# Nanobody edits against the ribonuclease P protein component, worked through variant by variant

Target, ribonuclease P protein component from Chrysiogenaceae (possibly one domain of it): MRTGKEFQEVYRHGKVFRNRHFVLVWHEGKPMKVGVVASKKVGNAVVRNRLKRCMREAFRLHRSHLTREGAMVLAARPSARDLKGRQVVESIVGLLRQARLL

Starting nanobody, 118 residues, numbered sequentially along the chain: QVQLVESGGGLVQAGGSLRLSCVVSGSISSNNTMGWYRQAPGKQRELVAAIRSGGKTAYVDSVKGRFTISKDNAKKTVYLQMNSLKPEDTADYFCNLWNILDEDANVWGQGTQVTVSS

Computed backbone of the complex, before any changes:
Amino acid sequence: MRTGKEFQEVYRHGKVFRNRHFVLVWHEGKPMKVGVVASKKVGNAVVRNRLKRCMREAFRLHRSHLTREGAMVLAARPSARDLKGRQVVESIVGLLRQARLL
Amino acid sequence: QVQLVESGGGLVQAGGSLRLSCVVSGSISSNNTMGWYRQAPGKQRELVAAIRSGGKTAYVDSVKGRFTISKDNAKKTVYLQMNSLKPEDTADYFCNLWNILDEDANVWGQGTQVTVSS
Repeated sequence: MRTGKEFQEVYRHGKVFRNRHFVLVWHEGKPMKVGVVASKKVGNAVVRNRLKRCMREAFRLHRSHLTREGAMVLAARPSARDLKGRQVVESIVGLLRQARLL
Repeated sequence: QVQLVESGGGLVQAGGSLRLSCVVSGSISSNNTMGWYRQAPGKQRELVAAIRSGGKTAYVDSVKGRFTISKDNAKKTVYLQMNSLKPEDTADYFCNLWNILDEDANVWGQGTQVTVSS
């Protein structure tokens, strides 16, 4: 379970950053990990699973460039429904920069 | 489902104090935040104070140093201690619960009136 019990500290204490398409909750500390969330408001299971894959890929592509170590939760907002993979990456990169993680 | 019931409002003189309570029925998750909003006649509803599940708090500037938000997890209750009350604090005060991942998923209480006389 990507956003369940193991992410409670992120939810309880993490800093929250938002842009139009995504929410990032960040809590500094080891080990580095990411959880991805797409609620039913975003779309059906096919849409949600595709977005989650894109979100994980965005994290994977930039993991080695992050300036700090910690746990994060990335959540898709309904406006992310129709984003393509490149758009997902660009939007998440913007959010990581907003959080000063890139 | 989650329901919120406020209490503790009333009439108080300027400089006085009140404590608002908000009792939560139903389940609260770690990604929920609770807070107090207020709405004066003819004005838009505004956030007054918020408390995260981990205890971190935030306040609007006009109440900092005078108001304190706190919670009692065992009683599933959120409090707003209001000290040094001013006439401009007069408003309906509403308890609110929302999800940090989905700010549109809100639960509101019915409100409790606070009137501060000069």

The structures here are computed, not measured, and so are the outcomes: each change in binding is a shift in the score a structure prediction model gave the variant's interface. Whether any of these designs really binds is unknown.

The modelled site on the target combines a helical stretch (Q8 to H13, plus K41), strands carrying V16, R18, V23, V25, V37, V73 and A75, and loop residues G14 and R77. It offers a greasy patch centered on Y11 and the valines, with basic R18, K41 and R77 also in reach.

In the starting design, CDR1 puts N31 against the target's Y11. In CDR2, the R52 side chain hydrogen-bonds to the backbone of Y11 and G14, while G54 and the target's R12 pair backbone to backbone. CDR3 does the rest: I100 and L101 fill the greasy patch, I100's backbone also bonds to R18, D102 forms a salt bridge with K41, and E103 forms salt bridges with R18 and R77.

Each variant below is compared with the reference, meaning the best design so far. At first that is the starting design.

## 1. N31Y, G54R, D104G

This variant made one edit in each CDR: N31Y in CDR1, G54R in CDR2 and D104G in CDR3. It ranked far worse, and the reference stayed as it was. N31 had rested on the target's Y11, G54 had paired with R12's backbone, and D104 had only grazed K41. The model gave no trustworthy placement for the variant, so its new contacts can't be read. A long, charged arginine replacing a glycine right beside the target's R12 is a plausible problem, but three edits changed together.

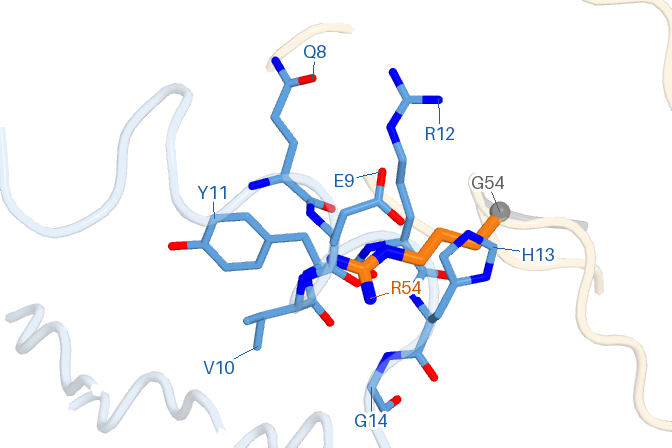
Close-up of G54R laid onto the earlier design's pose, with the old side chain gray, the new one orange, and target residues including Y11, R12 and G14 in blue. Only one of the repeated predictions is pictured each time, with dashes for its possible hydrogen bonds; a bond that most other predictions lack is treated as absent in the text.

## 2. M34L

The single edit M34→L, in CDR1, ranked better than the reference and was carried forward. Neither side chain had a steady contact with the target, so the contacts don't explain the gain. Swapping one mid-sized greasy residue for another may have helped the loop indirectly, but that is a guess.

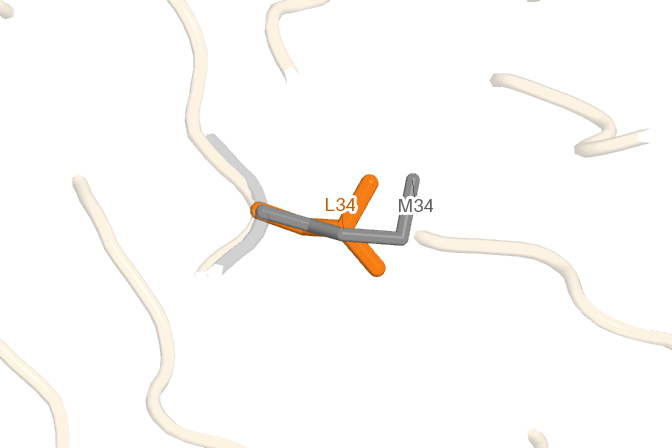
Close-up of M34L, with no target residue close enough to be drawn.

## 3. S53T, L101F

Here S53→T in CDR2 was combined with L101→F in CDR3. The pair was far inferior by the score, and neither edit was kept. S53 had made only slight contact with the target's Y11 and R12, whereas L101 sat among Y11, V37, V73 and A75. No reliable pose came back. Phenylalanine is greasy too, but bulkier than leucine, so it may have been too large for that pocket; the pairing with S53T leaves this unproven.

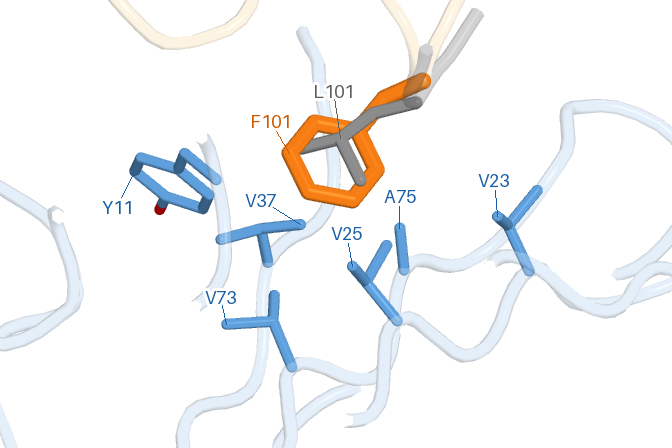
Close-up of L101F, with Y11, V37, V73 and A75 among the target residues drawn.

## 4. N31F, W98K, E103D

N31→F in CDR1 joined two CDR3 edits, W98→K and E103→D. The variant ranked worse, though not drastically, and the reference was unchanged. F31 lost the steady contact that N31 had made with the target's Y11. Nearby, binder S30 moved onto Y11 but gave up its hydrogen bond to Q8, and R52 lost its bond to Y11's backbone. D103 kept the salt bridge to R18, and position 98 touched nothing before or after. The visible losses therefore cluster around CDR1 and CDR2, perhaps because the bulky ring at 31 disturbed them.

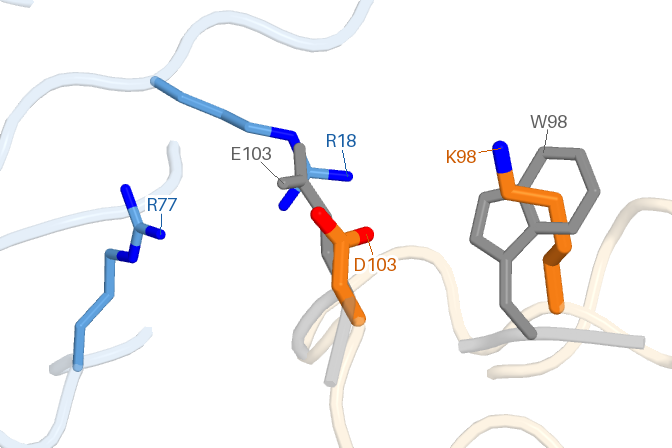
Close-up of E103D and W98K, with the target's R18 and R77 drawn.

## 5. S30R, S53P, D102G

This one changed S30→R in CDR1, S53→P in CDR2 and D102→G in CDR3. It came out far worse by the score, and nothing was carried forward. S30 had hydrogen-bonded to the target's Q8, S53 had touched Y11 and R12 lightly, and D102 had held K41 through a salt bridge. The prediction did not settle on a pose. Glycine has no charge to offer K41, so losing that bridge is a reasonable suspect, though not an isolated one.

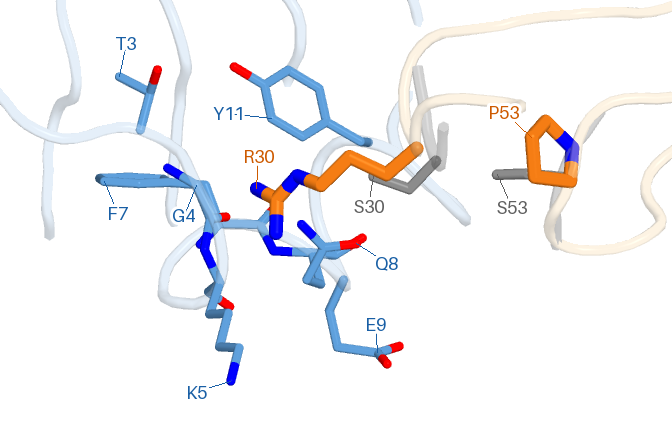
Close-up of S30R and S53P laid onto the earlier design's pose, with Q8 and Y11 among the target residues drawn.

## 6. G54A

G54→A, in CDR2, was tried alone. It ranked far worse, so the glycine stayed. G54 had paired backbone to backbone with the target's R12, and the model could not place the alanine version with confidence. Alanine adds just one methyl group, which suggests there is very little room for any side chain here.

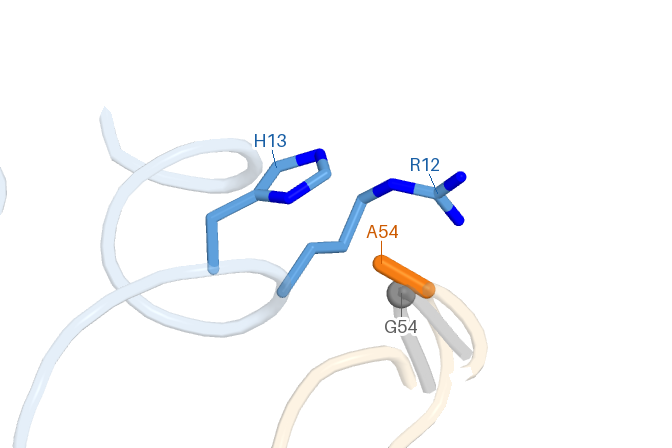
Close-up of G54A, with the target's R12 and H13 drawn.

## 7. N31T, R52N, A58G

N31→T in CDR1 came with R52→N and A58→G in CDR2. The result was far inferior by the score, and the reference held. N31 had leaned on the target's Y11, and the R52 side chain had bonded to the backbone of Y11 and G14; A58 had no steady contact. The variant's pose was too uncertain to interpret. Asparagine is polar but much shorter than arginine, so it may not have reached the same partners.

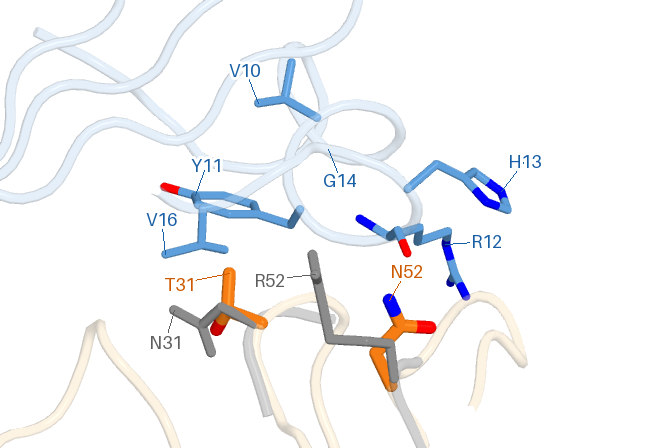
Close-up of R52N and N31T laid onto the earlier design's pose, with Y11, R12 and G14 among the target residues drawn.

## 8. I100A, D102E, E103D

Three neighbors in CDR3 changed together: I100→A, D102→E and E103→D. The variant ranked far worse and was dropped. I100 had filled the space by the target's Y11, V16 and V25, D102 had bridged to K41, and E103 to R18. No dependable pose emerged. Both acidic edits kept their charge, so the greasy bulk lost at position 100 is the likelier cause, though the altered acid lengths could also matter.

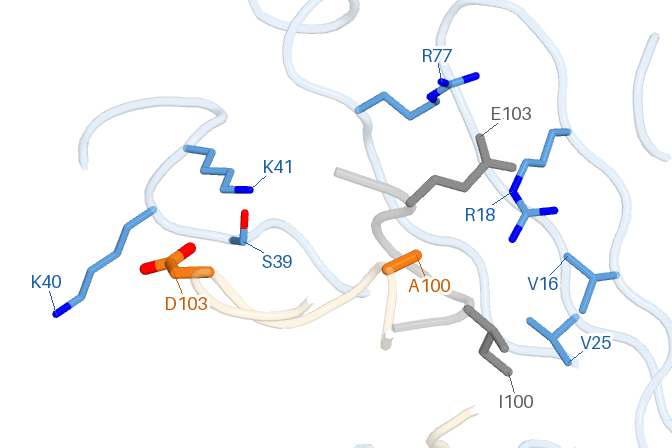
Close-up of I100A and E103D laid onto the earlier design's pose, with V16, R18, V25 and K41 among the target residues drawn.

## 9. S30N, G54N, I100N

Asparagine went into all three CDRs: S30→N, G54→N and I100→N. By the score this was far inferior, and the reference did not move. The edits touched S30's bond to the target's Q8, G54's backbone pairing with R12, and I100's place against Y11, V16 and V25. The model offered no pose worth reading. A polar side chain suits that greasy spot at position 100 poorly, and G54 had already proved intolerant of alanine, so the blame can't be divided.

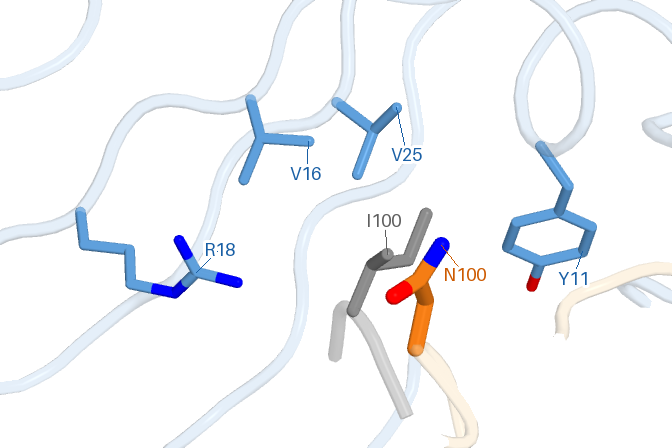
Close-up of I100N laid onto the earlier design's pose, with the target's Y11, V16, R18 and V25 drawn.

## 10. N31D, W98K, I100L

N31→D in CDR1 was combined with W98→K and I100→L in CDR3. This variant ranked better, and all three edits entered the reference. The listed contacts barely explain why: D31 still rested on the target's Y11, K98 still had no steady contact, and L100 kept Y11, V16, V25 and the backbone bond to R18. Leucine matches isoleucine in size and greasiness, which fits the preserved contacts but not the gain. No single edit can be credited.

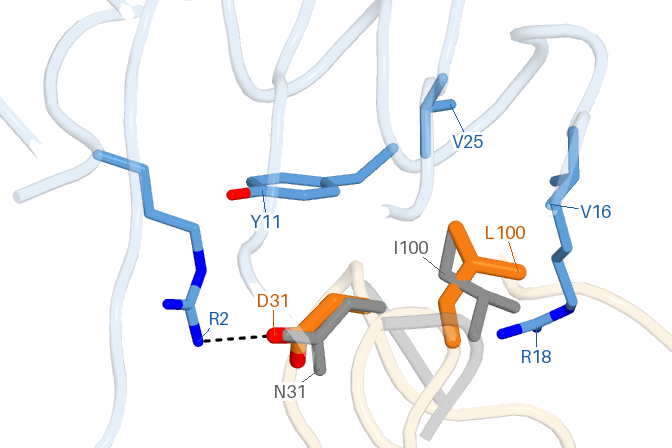
Close-up of I100L and N31D, with Y11, V16, R18 and V25 among the target residues drawn.

## 11. R52F

R52→F, in CDR2, stood alone. It ranked far worse, and the arginine remained. The R52 side chain had hydrogen-bonded to the backbone of the target's Y11 and G14. The phenylalanine version had no confident placement, and its side chain cannot make such bonds, which probably accounts for much of the drop.

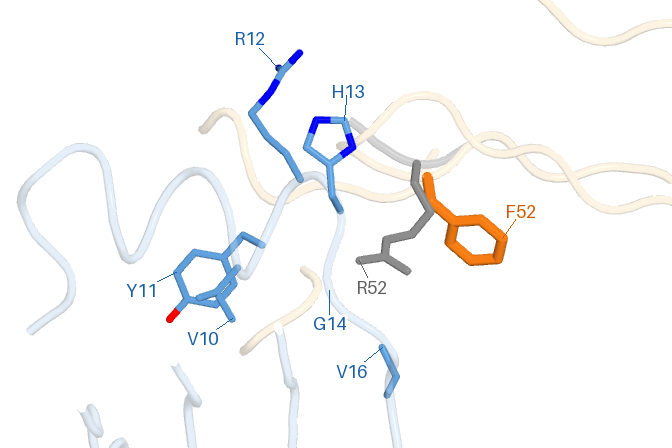
Close-up of R52F laid onto the earlier design's pose, with Y11, R12 and G14 among the target residues drawn.

## 12. D31N, T33V, R52I

D31→N and T33→V in CDR1 accompanied R52→I in CDR2. The set was far inferior by the score and was not kept. D31 had rested on the target's Y11, T33 had no steady contact, and R52 had held the backbone of Y11 and G14. Again the pose was unreliable. Isoleucine, like phenylalanine, cannot replace arginine's hydrogen bonds, so R52I is the leading suspect.

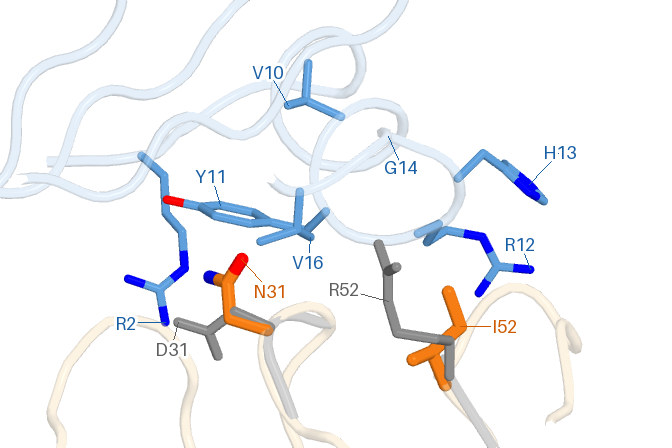
Close-up of R52I and D31N laid onto the earlier design's pose, with Y11, R12 and G14 among the target residues drawn.

## 13. S30V, N106Q

S30→V in CDR1 was paired with N106→Q in CDR3. The variant ranked better, and both edits joined the reference. In the reference it replaced, S30 had only brushed the target's Q8, Y11 and R12; V30 sat firmly against Y11 and R12. Position 106 had no steady contact either way. Valine's greasier surface probably suits Y11 better than serine's, but N106Q was never tested apart.

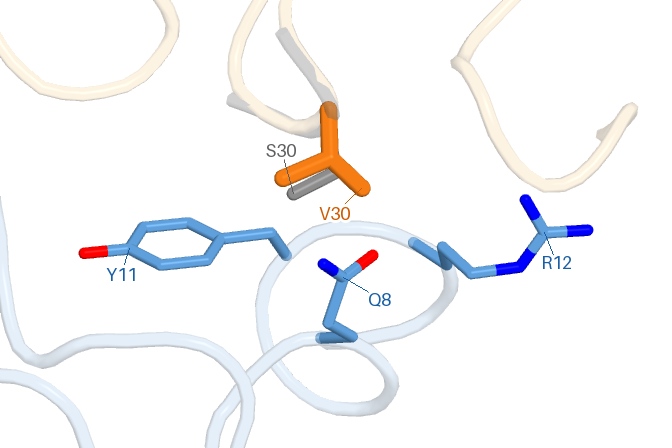
Close-up of S30V, with the target's Q8, Y11 and R12 drawn.

## 14. D31G, G54E, E103R

This variant carried D31→G in CDR1, G54→E in CDR2 and E103→R in CDR3. It ranked far worse, leaving the reference in place. D31 had touched the target's Y11, G54 had paired with R12's backbone, and E103 had bridged to R18 and R77. The model found no convincing pose. E103R sets positive charge against two arginines, where repulsion is expected, while G54E adds bulk at a position where alanine alone had failed.

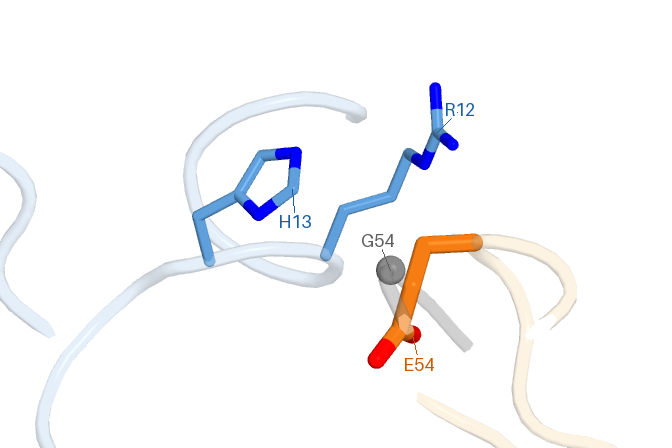
Close-up of G54E, with the target's R12 and H13 drawn.

## 15. D31S, L101I, E103P

D31→S in CDR1 was joined by L101→I and E103→P in CDR3. It was inferior by the score, though not among the steepest drops, and the reference stood. S31 kept the target's Y11, and I101 kept Y11, V37 and A75 but lost V73. P103 rested on V23 but, having no charge, gave up the salt bridges to R18 and R77. G54's pairing with R12 and L100's contacts with V16 and R18 also went. The lost charge pairs are a likely part of the cost.

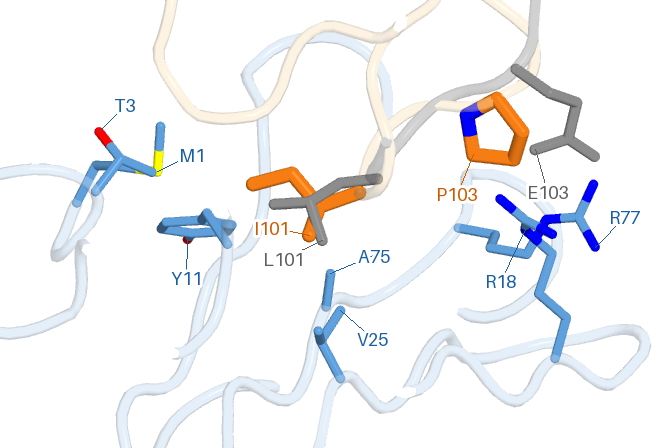
Close-up of L101I and E103P, with Y11, R18, A75 and R77 among the target residues drawn.

## 16. D31F

D31→F, in CDR1, was made alone. It ranked far worse and was not kept. D31 had rested against the target's Y11; the phenylalanine version had no trustworthy pose. Two aromatic rings might look like a natural match, but the bulk of this one probably doesn't fit, in line with the contact F31 lost in variant 4.

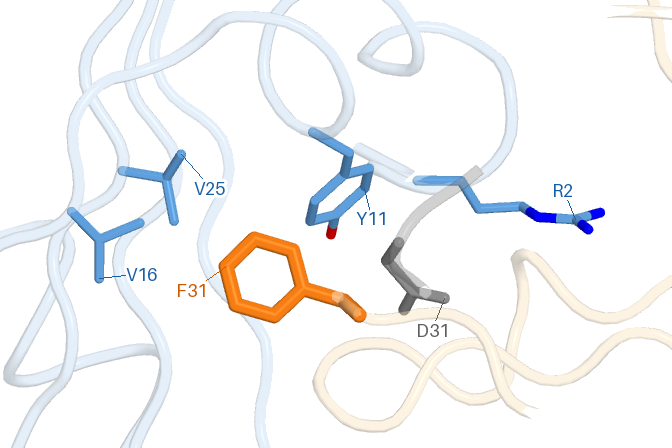
Close-up of D31F, with the target's Y11, V16 and V25 among the residues drawn.

## The best design

The overall best was variant 13, which carries S30V, N31D, M34L, W98K, I100L and N106Q. It ranked far better than the starting design, with a confidently predicted interface.

Final sequence: QVQLVESGGGLVQAGGSLRLSCVVSGSISVDNTLGWYRQAPGKQRELVAAIRSGGKTAYVDSVKGRFTISKDNAKKTVYLQMNSLKPEDTADYFCNLKNLLDEDAQVWGQGTQVTVSS

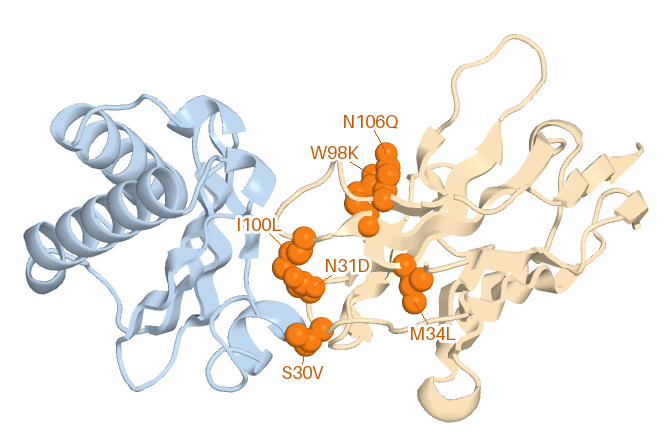
The whole final complex, with the target pale blue, the binder pale orange, and the side chains that differ from the start shown as orange spheres.

## What this target wants from a binder

The predictions favor a greasy CDR3 tip framed by acids. Position 100 wants leucine or isoleucine against the target's Y11, V16 and V25; alanine and asparagine appeared only in variants that fell far behind. Position 101 favors leucine, since phenylalanine and isoleucine both came in losing combinations. Aspartate at 102 pairs with K41 and glutamate at 103 with R18 and R77, so neutral or positive replacements are best avoided there. Even swapping one acid for the other never appeared in a better variant.

In CDR2, the clearest lessons come from single edits. Position 54 should stay glycine, and position 52 should stay arginine, whose long side chain can reach the backbone of Y11 and G14.

In CDR1, position 31 favors a small polar residue and disfavors phenylalanine, while valine at 30 looks promising against Y11 and R12. Leucine at 34 helped on its own without touching the target. The lysine at 98 and glutamine at 106 came with other edits, so their value remains open.